Designing a minibinder against a Mesorhizobium VOC family protein

The binder covers a broad surface on a VOC family protein from an unclassified Mesorhizobium. That surface includes a strand with an exposed backbone edge, a long loop, and helices bearing aromatic, aliphatic and charged side chains. All structures and binding effects described here come from computation, and none was measured.

The target sequence, which may be one domain of the protein: MPVTVGAHHLTLFTHDMDRFIRFYGEIFDAETKFDLSEPGPGGGTLRHSLIDVGGGFALHPFQMPEPTGYEDGSMQMGKRGHIDHLALKVDDEERLQEVRRRLVKAGASDGTITDFGASVL

The starting binder, 87 residues long: GKRIYYLKTANQKFRLEFDDDTDILTVDTLIQPSDDPGVWVSVKQKVPAELKEDGSVEADFAILGRVRNKKTGKIELIVLVFNVYLN

In silico complex, binder last:
Amino acid sequence: MPVTVGAHHLTLFTHDMDRFIRFYGEIFDAETKFDLSEPGPGGGTLRHSLIDVGGGFALHPFQMPEPTGYEDGSMQMGKRGHIDHLALKVDDEERLQEVRRRLVKAGASDGTITDFGASVL
Amino acid sequence: GKRIYYLKTANQKFRLEFDDDTDILTVDTLIQPSDDPGVWVSVKQKVPAELKEDGSVEADFAILGRVRNKKTGKIELIVLVFNVYLN
């Protein structure tokens, strides 16, 4: 048995905080708990927010001027500091279909639901 | 033209193809569930993406899935979210 009880939050980077907040809010009804801009090292500003995605888990993005996504992926996948994807659970089929409809409307999925087989998690 | 990006992890292989005539990103991936090493699931979908002024391609997309939990025997419903900025 693990001594931990799950993830509390994940800190990551985005170059476009407004886009980030809008995506999770519109698709998942994720709640932005704060959205603050603070003076950063070197005299610029450092924007960060906390986005509740359910289940006691939150995303903690910091806005950076550079991209935070994938680069040429031929060798970048699996490097330290990169996140492939985030998998979120939904409680039931009704909620899965609602998320599906929102993703299709946002142009973020073609609506396909994939059967992944089995996992111990 | 078309831009092709290859992404590979221990249990996922991605070929991402952006067509700047249509602004469509074709996501072609093989996913290996973490507990079944020889079982690969093919996922292919097309989503809009944005060509940025710096030449990067930005997209938000997701893969919806069902997975059987081996411990409980129950189907879990998952959404794999990808927020990508491809250079």

The binder meets the target mainly through its sixth and seventh strands. Every mutation is in the binder, and each step is made on the running best and compared with it.

Step 1. I31V, K70R and V79T together are predicted to impair binding. Binder position 31 still touches the target's Phe116, but loop residue 70 lets go of target residues 118 to 120. On strand 7, Thr79 keeps the target's Phe28 and loses Val99. A hydroxyl may suit this nonpolar site poorly, though the three effects cannot be separated. The start remains the running best.

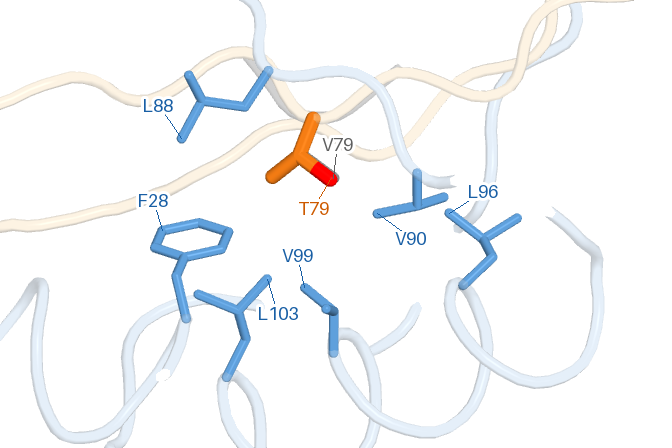
V79T near the target's Phe28, Leu88 and Val99, with the old side chain gray, the new one orange and target residues blue. Throughout, dashed lines are the polar contacts of just the one model drawn; the text follows the consensus of the predictions, so the two can differ.

Step 2. K8R, D36N and E58L leave predicted affinity about the same, and are not kept. Binder positions 8 and 36 make little or no contact. On strand 6, Leu58 gives up a hydrogen bond to the target's His15 and a salt bridge with Arg19, which suggests that these polar links add little overall.

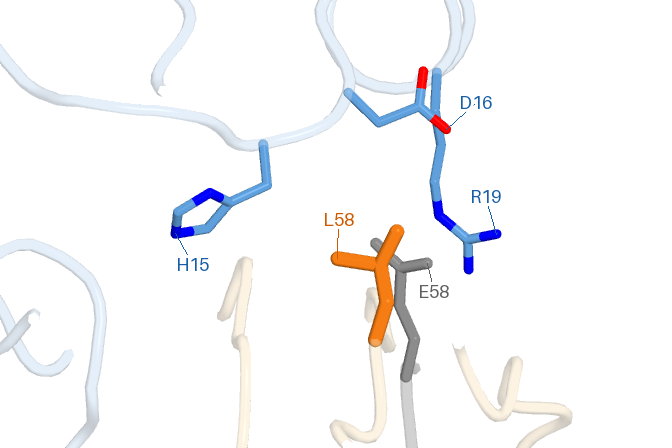
E58L beside the target's His15, Asp16 and Arg19.

Step 3. With T9R, P33W and N83H, computed binding goes up. Arg9, on the binder's first strand, forms a salt bridge with the target's Asp84, and loop residue Trp33 settles against the target's Phe116 and Ser119. On strand 7, His83 keeps the asparagine's hydrogen bond to the target's Tyr24 while adding ring contacts with Phe23, Tyr24 and Tyr70. Any of these could contribute, and all three enter the running best.

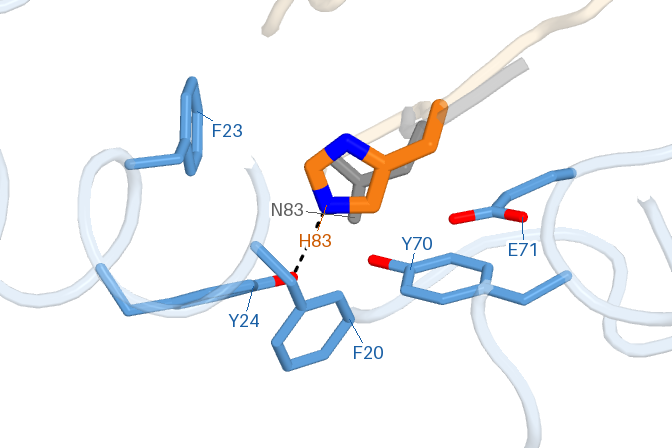
N83H among the target's Phe20, Phe23, Tyr24 and Tyr70.

Step 4. The variant with R68S and H83T scores far below the running best. Ser68, on strand 6, retains its backbone hydrogen bonds but no longer rests on the target's Ala118. Thr83 loses all the histidine's aromatic contacts and its bond to the target's Tyr24. That looks like the greater loss, although neither mutation is tested alone.

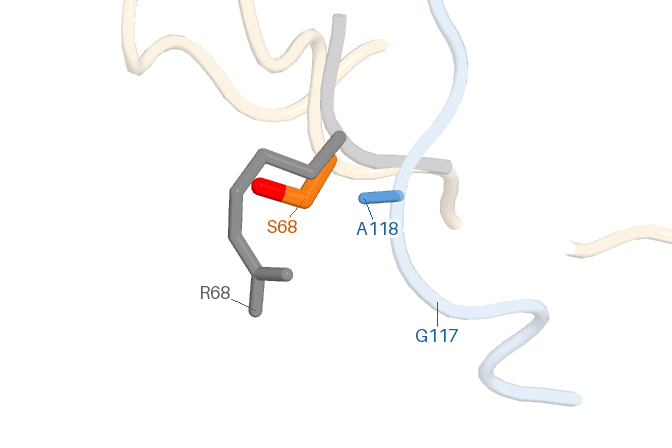
R68S next to the target's Gly117 and Ala118.

Step 5. V81L alone is expected to reduce affinity. The larger strand 7 side chain reaches the target's Tyr24 and Leu88 as well as Phe23 and Phe28. However, its backbone bond to the target's Tyr70 disappears, and binder residues 77 to 79 each lose a contact. Leucine probably nudges the strand out of place, so valine stays.

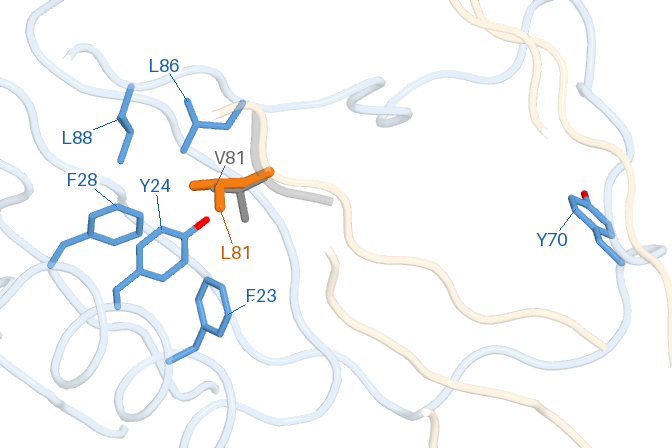
V81L among the target's Phe23, Tyr24, Phe28 and Leu88.

Step 6. After E58D and L77I, predicted affinity is much lower. Asp58 preserves the polar links to the target's His15 and Arg19, and Ile77, on strand 7, touches Val90, Asp92 and Leu96 just as leucine does. A few packing contacts change, including a loss between the binder's Val79 and the target's Val99, but they hardly explain so large a drop. Both mutations are discarded.

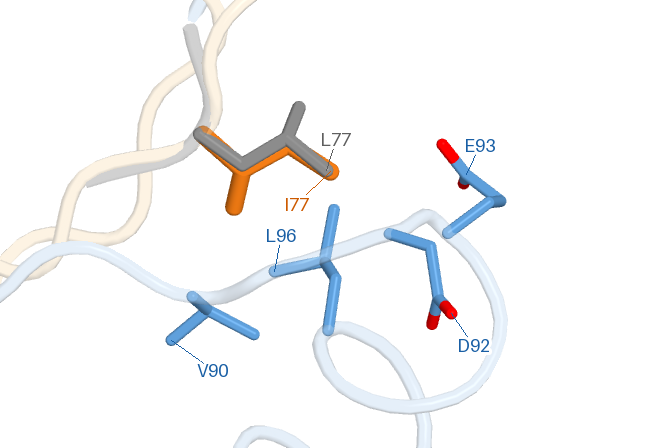
L77I beside the target's Val90, Asp92 and Leu96.

Step 7. K8E and D60G make computed binding go down. Lys8 touches the target's Met77 in the running best, whereas Glu8 finds no stable partner. On strand 6, Gly60 forfeits a salt bridge with the target's Arg19 and contact with Phe23. Glycine also tends to destabilize strands, which may add to the cost.

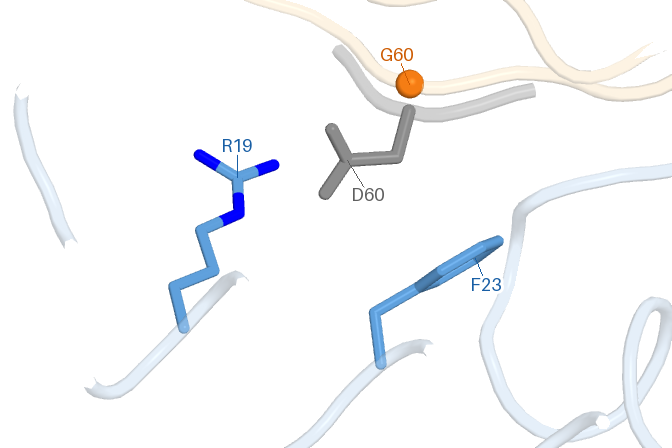
D60G near the target's Arg19 and Phe23.

Step 8. The pair D35H and F61W scores below the running best. Loop residue His35 now meets the target's Ser119, and Trp61, on strand 6, leans on Ala108, which phenylalanine only grazes. These added contacts do not account for the decline, a reminder that touching more of the target need not help.

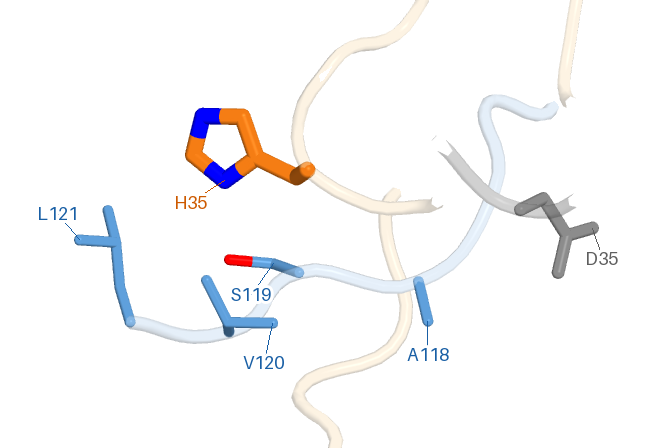
D35H near target residues Ala118 to Leu121, with the old binder laid onto the new pose.

Step 9. A62I, L64F and F82L are predicted to impair binding severely, and no reliable complex emerges. In the running best, the binder's Ala62 and Leu64 both rest on the target's Leu103 while their backbones bond to its long loop, and the binder's Phe82 contacts the target's His85. Enlarging two close neighbours on strand 6 may overfill the space, but there is no dependable structure to confirm this.

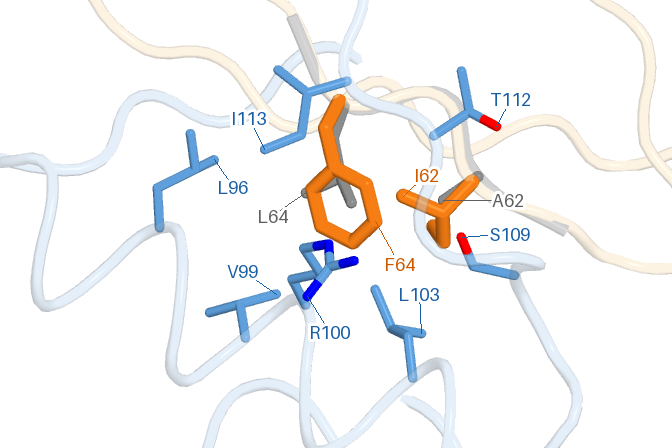
L64F and A62I near the target's Arg100, Leu103 and Ile113.

Step 10. Predicted affinity barely moves with R9K and E58R, so neither is adopted. Lys9 still touches the target's Asp84 but lacks the salt bridge, and Arg58 puts a positive charge beside the target's Arg19. Unless opposing effects cancel, neither original salt bridge seems essential.

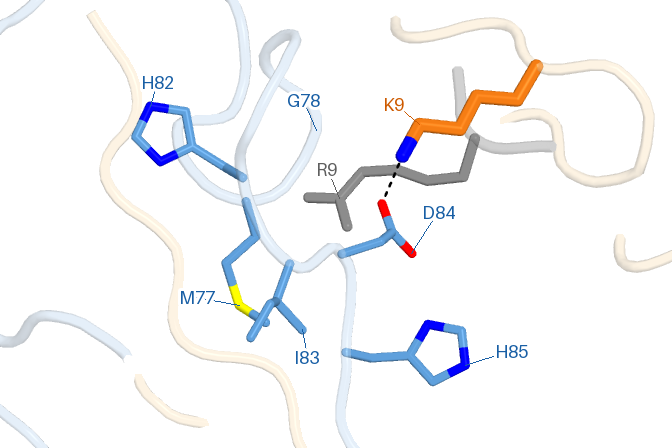
R9K near the target's Gly78 and Asp84.

Step 11. R66K with Y85F is expected to reduce affinity. On strand 6, Lys66 reproduces the arginine's contacts, including the salt bridge with the target's Glu93. Near the end of strand 7, Phe85 keeps the target's His15 but loses Pro67 and backbone bonds to Glu71 and Gly73. Removing the hydroxyl may reposition this end of the binder, though the lysine could share responsibility.

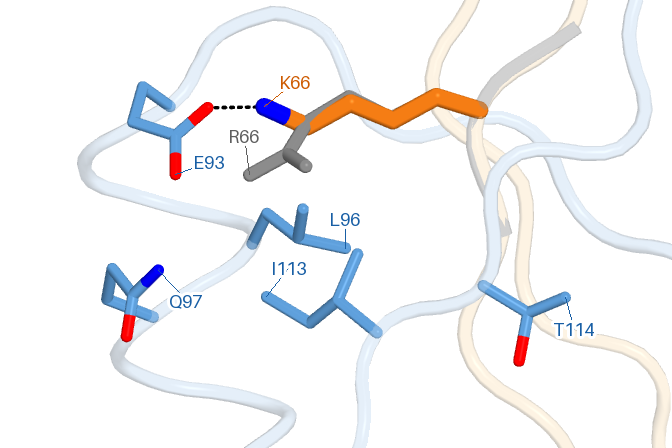
R66K beside the target's Glu93, Ile113 and Thr114.

Step 12. Computed binding goes down with H83W and N87H. The binder's terminal His87 picks up the target's Glu71, but Trp83 leaves the aromatic cluster around the target's Tyr24 and contacts His15 instead. Taken with step 4, this suggests a site that suits a moderately sized side chain able to hydrogen-bond to Tyr24. The running best keeps His83.

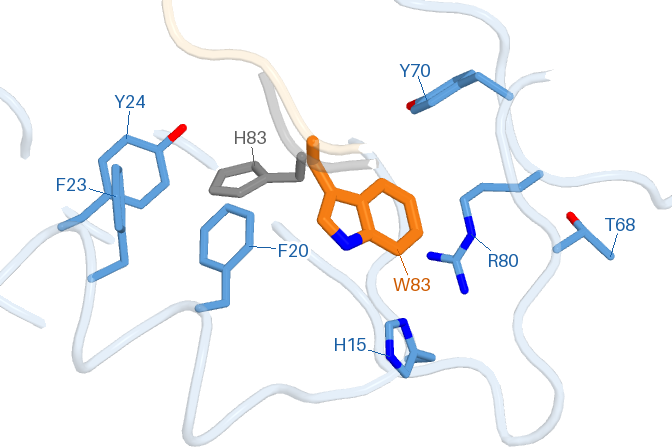
H83W near the target's His15, Phe23, Tyr24 and Tyr70.

Step 13. K70R on its own scores level with the running best and is set aside. The binder loop holds its backbone bond to the target's Ser119 while shedding its packing against residues 118 to 120. That packing appears dispensable, which points to I31V or V79T in step 1, although the surrounding design has changed since then.

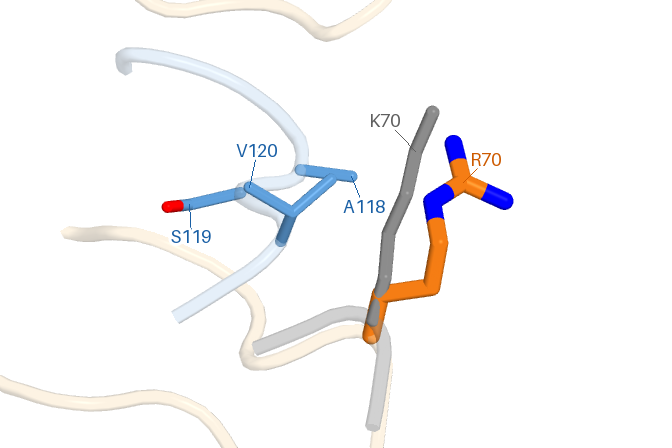
K70R beside the target's Ala118, Ser119 and Val120.

Step 14. P48N is predicted to improve binding. Proline, on the binder's fourth strand, touches the target's Gly107 but has no backbone NH to donate. Asparagine keeps the contact and adds a backbone hydrogen bond to Gly107, the likely source of the gain. The mutation joins the running best.

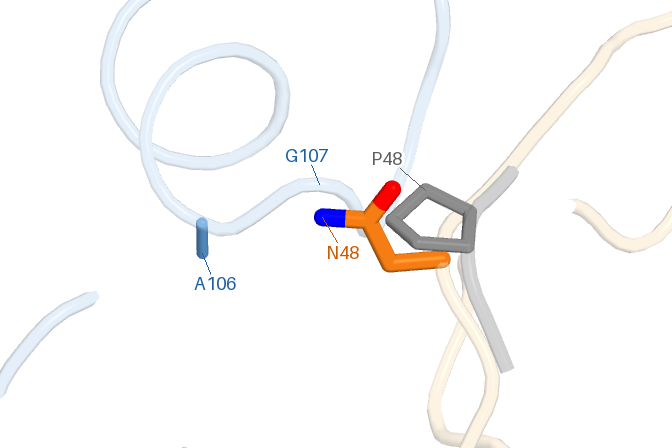
P48N next to the target's Ala106 and Gly107.

Step 15. Q45L and N69D produce no clear change in computed binding, and are left out. Leu45, on strand 4, cannot make the glutamine's hydrogen bonds to the target's Ser109 and Asp110, and Asp69, on strand 6, loses a bond to Leu121. A new backbone bond from the binder's Lys46 to the target's Asp110 may partly compensate.

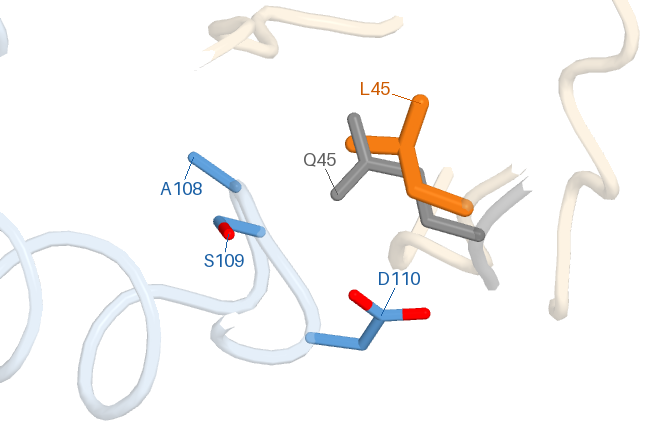
Q45L beside the target's Ala108, Ser109 and Asp110.

Step 16. V47I and L80F are expected to enhance affinity. Ile47, on strand 4, keeps the target's Ala108 but loses Ser109. On strand 7, Phe80 retains the target's His85 and Ala87 and extends to Phe116, plausibly filling the space better. The binder's Leu7 and Phe14 also gain the target's Ile83, while Arg9 loses contacts with Asp84. The credit cannot be divided, and both mutations enter the running best.

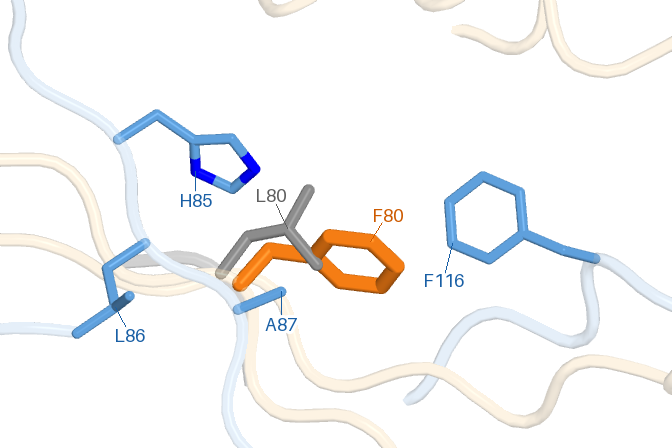
L80F among the target's His85, Ala87 and Phe116.

Step 17. Predicted affinity is lower with R68Q and Y85L. Gln68 gains contacts with the target's Ala118 and Ser119, but Leu85 trades the target's His15 and Pro67 for Tyr70 and changes backbone partner. The binder's Leu7 and Phe14 lose the target's Ile83. As in step 11, replacing the tyrosine accompanies a rearrangement and a decline, so it stays.

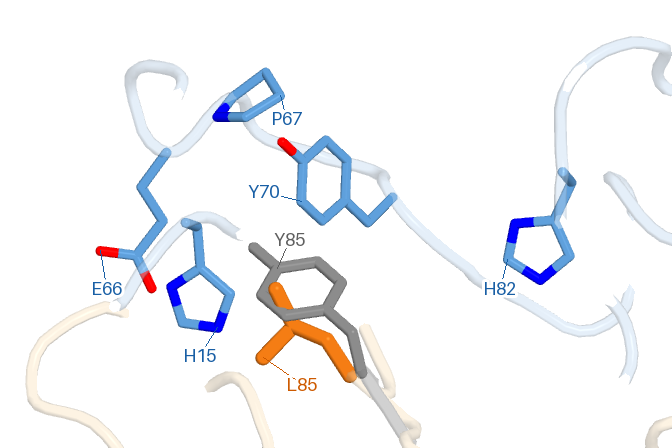
Y85L near the target's His15, Pro67, Tyr70 and His82.

Step 18. A62S, F80Q and F82M together score below the running best. Ser62 makes the same contacts as alanine. Gln80 loses the target's Ala87 and Phe116, and Met82 only brushes the target's His85 and no longer packs against Ile83. Losing two rings from strand 7 is a plausible cause, and the running best stands.

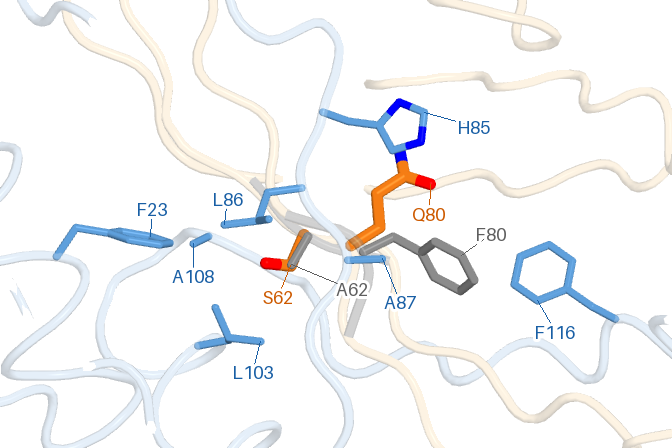
A62S and F80Q with the target's His85, Ala87, Leu103 and Phe116.

Step 19. With S34E, A59D and R66N, computed binding goes down sharply, and no trustworthy complex is obtained. The binder's Ser34 has no stable target partner and Ala59 only skims the target's Arg19, whereas Arg66 pairs with Glu93 and lies against Ile113. Asparagine lacks that charge and reach, though aspartate at 59 could also disrupt strand 6. None is kept.

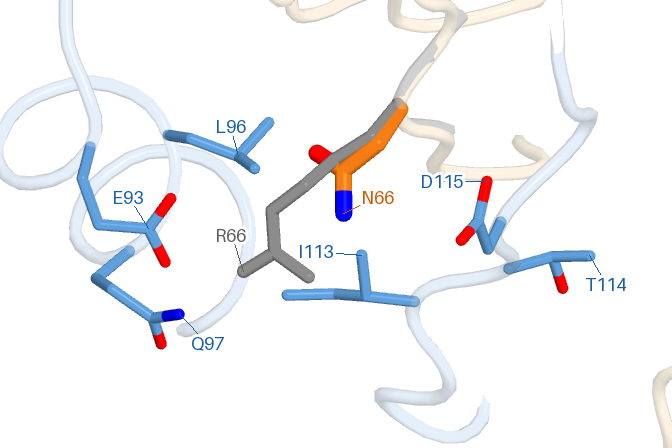
R66N near the target's Glu93, Ile113 and Thr114.

The best design overall comes from step 16 and carries T9R, P33W, V47I, P48N, L80F and N83H. Its predicted affinity is far higher than that of the start, and its interface is modelled with confidence.

Its sequence: GKRIYYLKRANQKFRLEFDDDTDILTVDTLIQWSDDPGVWVSVKQKINAELKEDGSVEADFAILGRVRNKKTGKIELIVFVFHVYLN

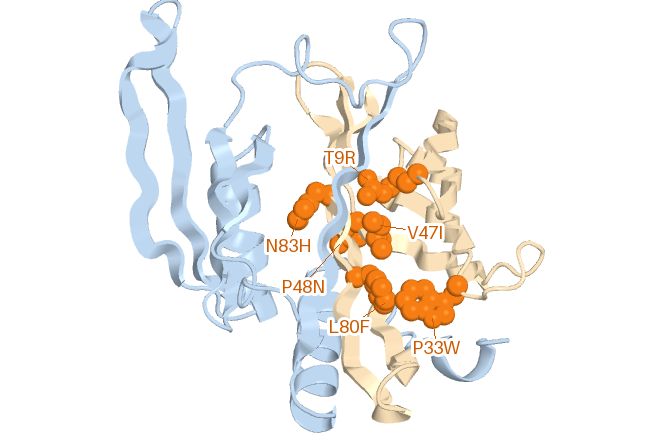
The whole final complex, with the target pale blue, the binder pale orange and side chains that differ from the start as orange spheres.

The predictions favor a binder that pairs backbone to backbone with this target. Binder residues 77, 79, 81 and 83 bond to the target's strand from Val90 to Asp84, while 48, 62, 64 and 66 follow its surface from Gly107 to Phe116. Position 48 is best served by a residue with a free backbone NH.

Among binder side chains, the models favor valine at 79 and 81 against the target's Phe28, histidine at 83 beside Tyr24, and tyrosine at 85 against His15 and Pro67. Rings at binder positions 33 and 80 cover the target's Phe116, and another at 82 lies on Ile83 and His85. The best design also keeps a small residue at 62, leucines at 64 and 77, an acid at 60 facing the target's Arg19, and a long basic side chain at 66 facing Glu93. Most of these preferences rest on combined mutations and remain tentative.

Binder positions 45, 58, 69 and 70 appear more forgiving. The predictions argue against extra bulk at 81 or at 62 and 64 together, against polar replacements at 79 and 80, and against side chains at 83 that lose the bond to the target's Tyr24.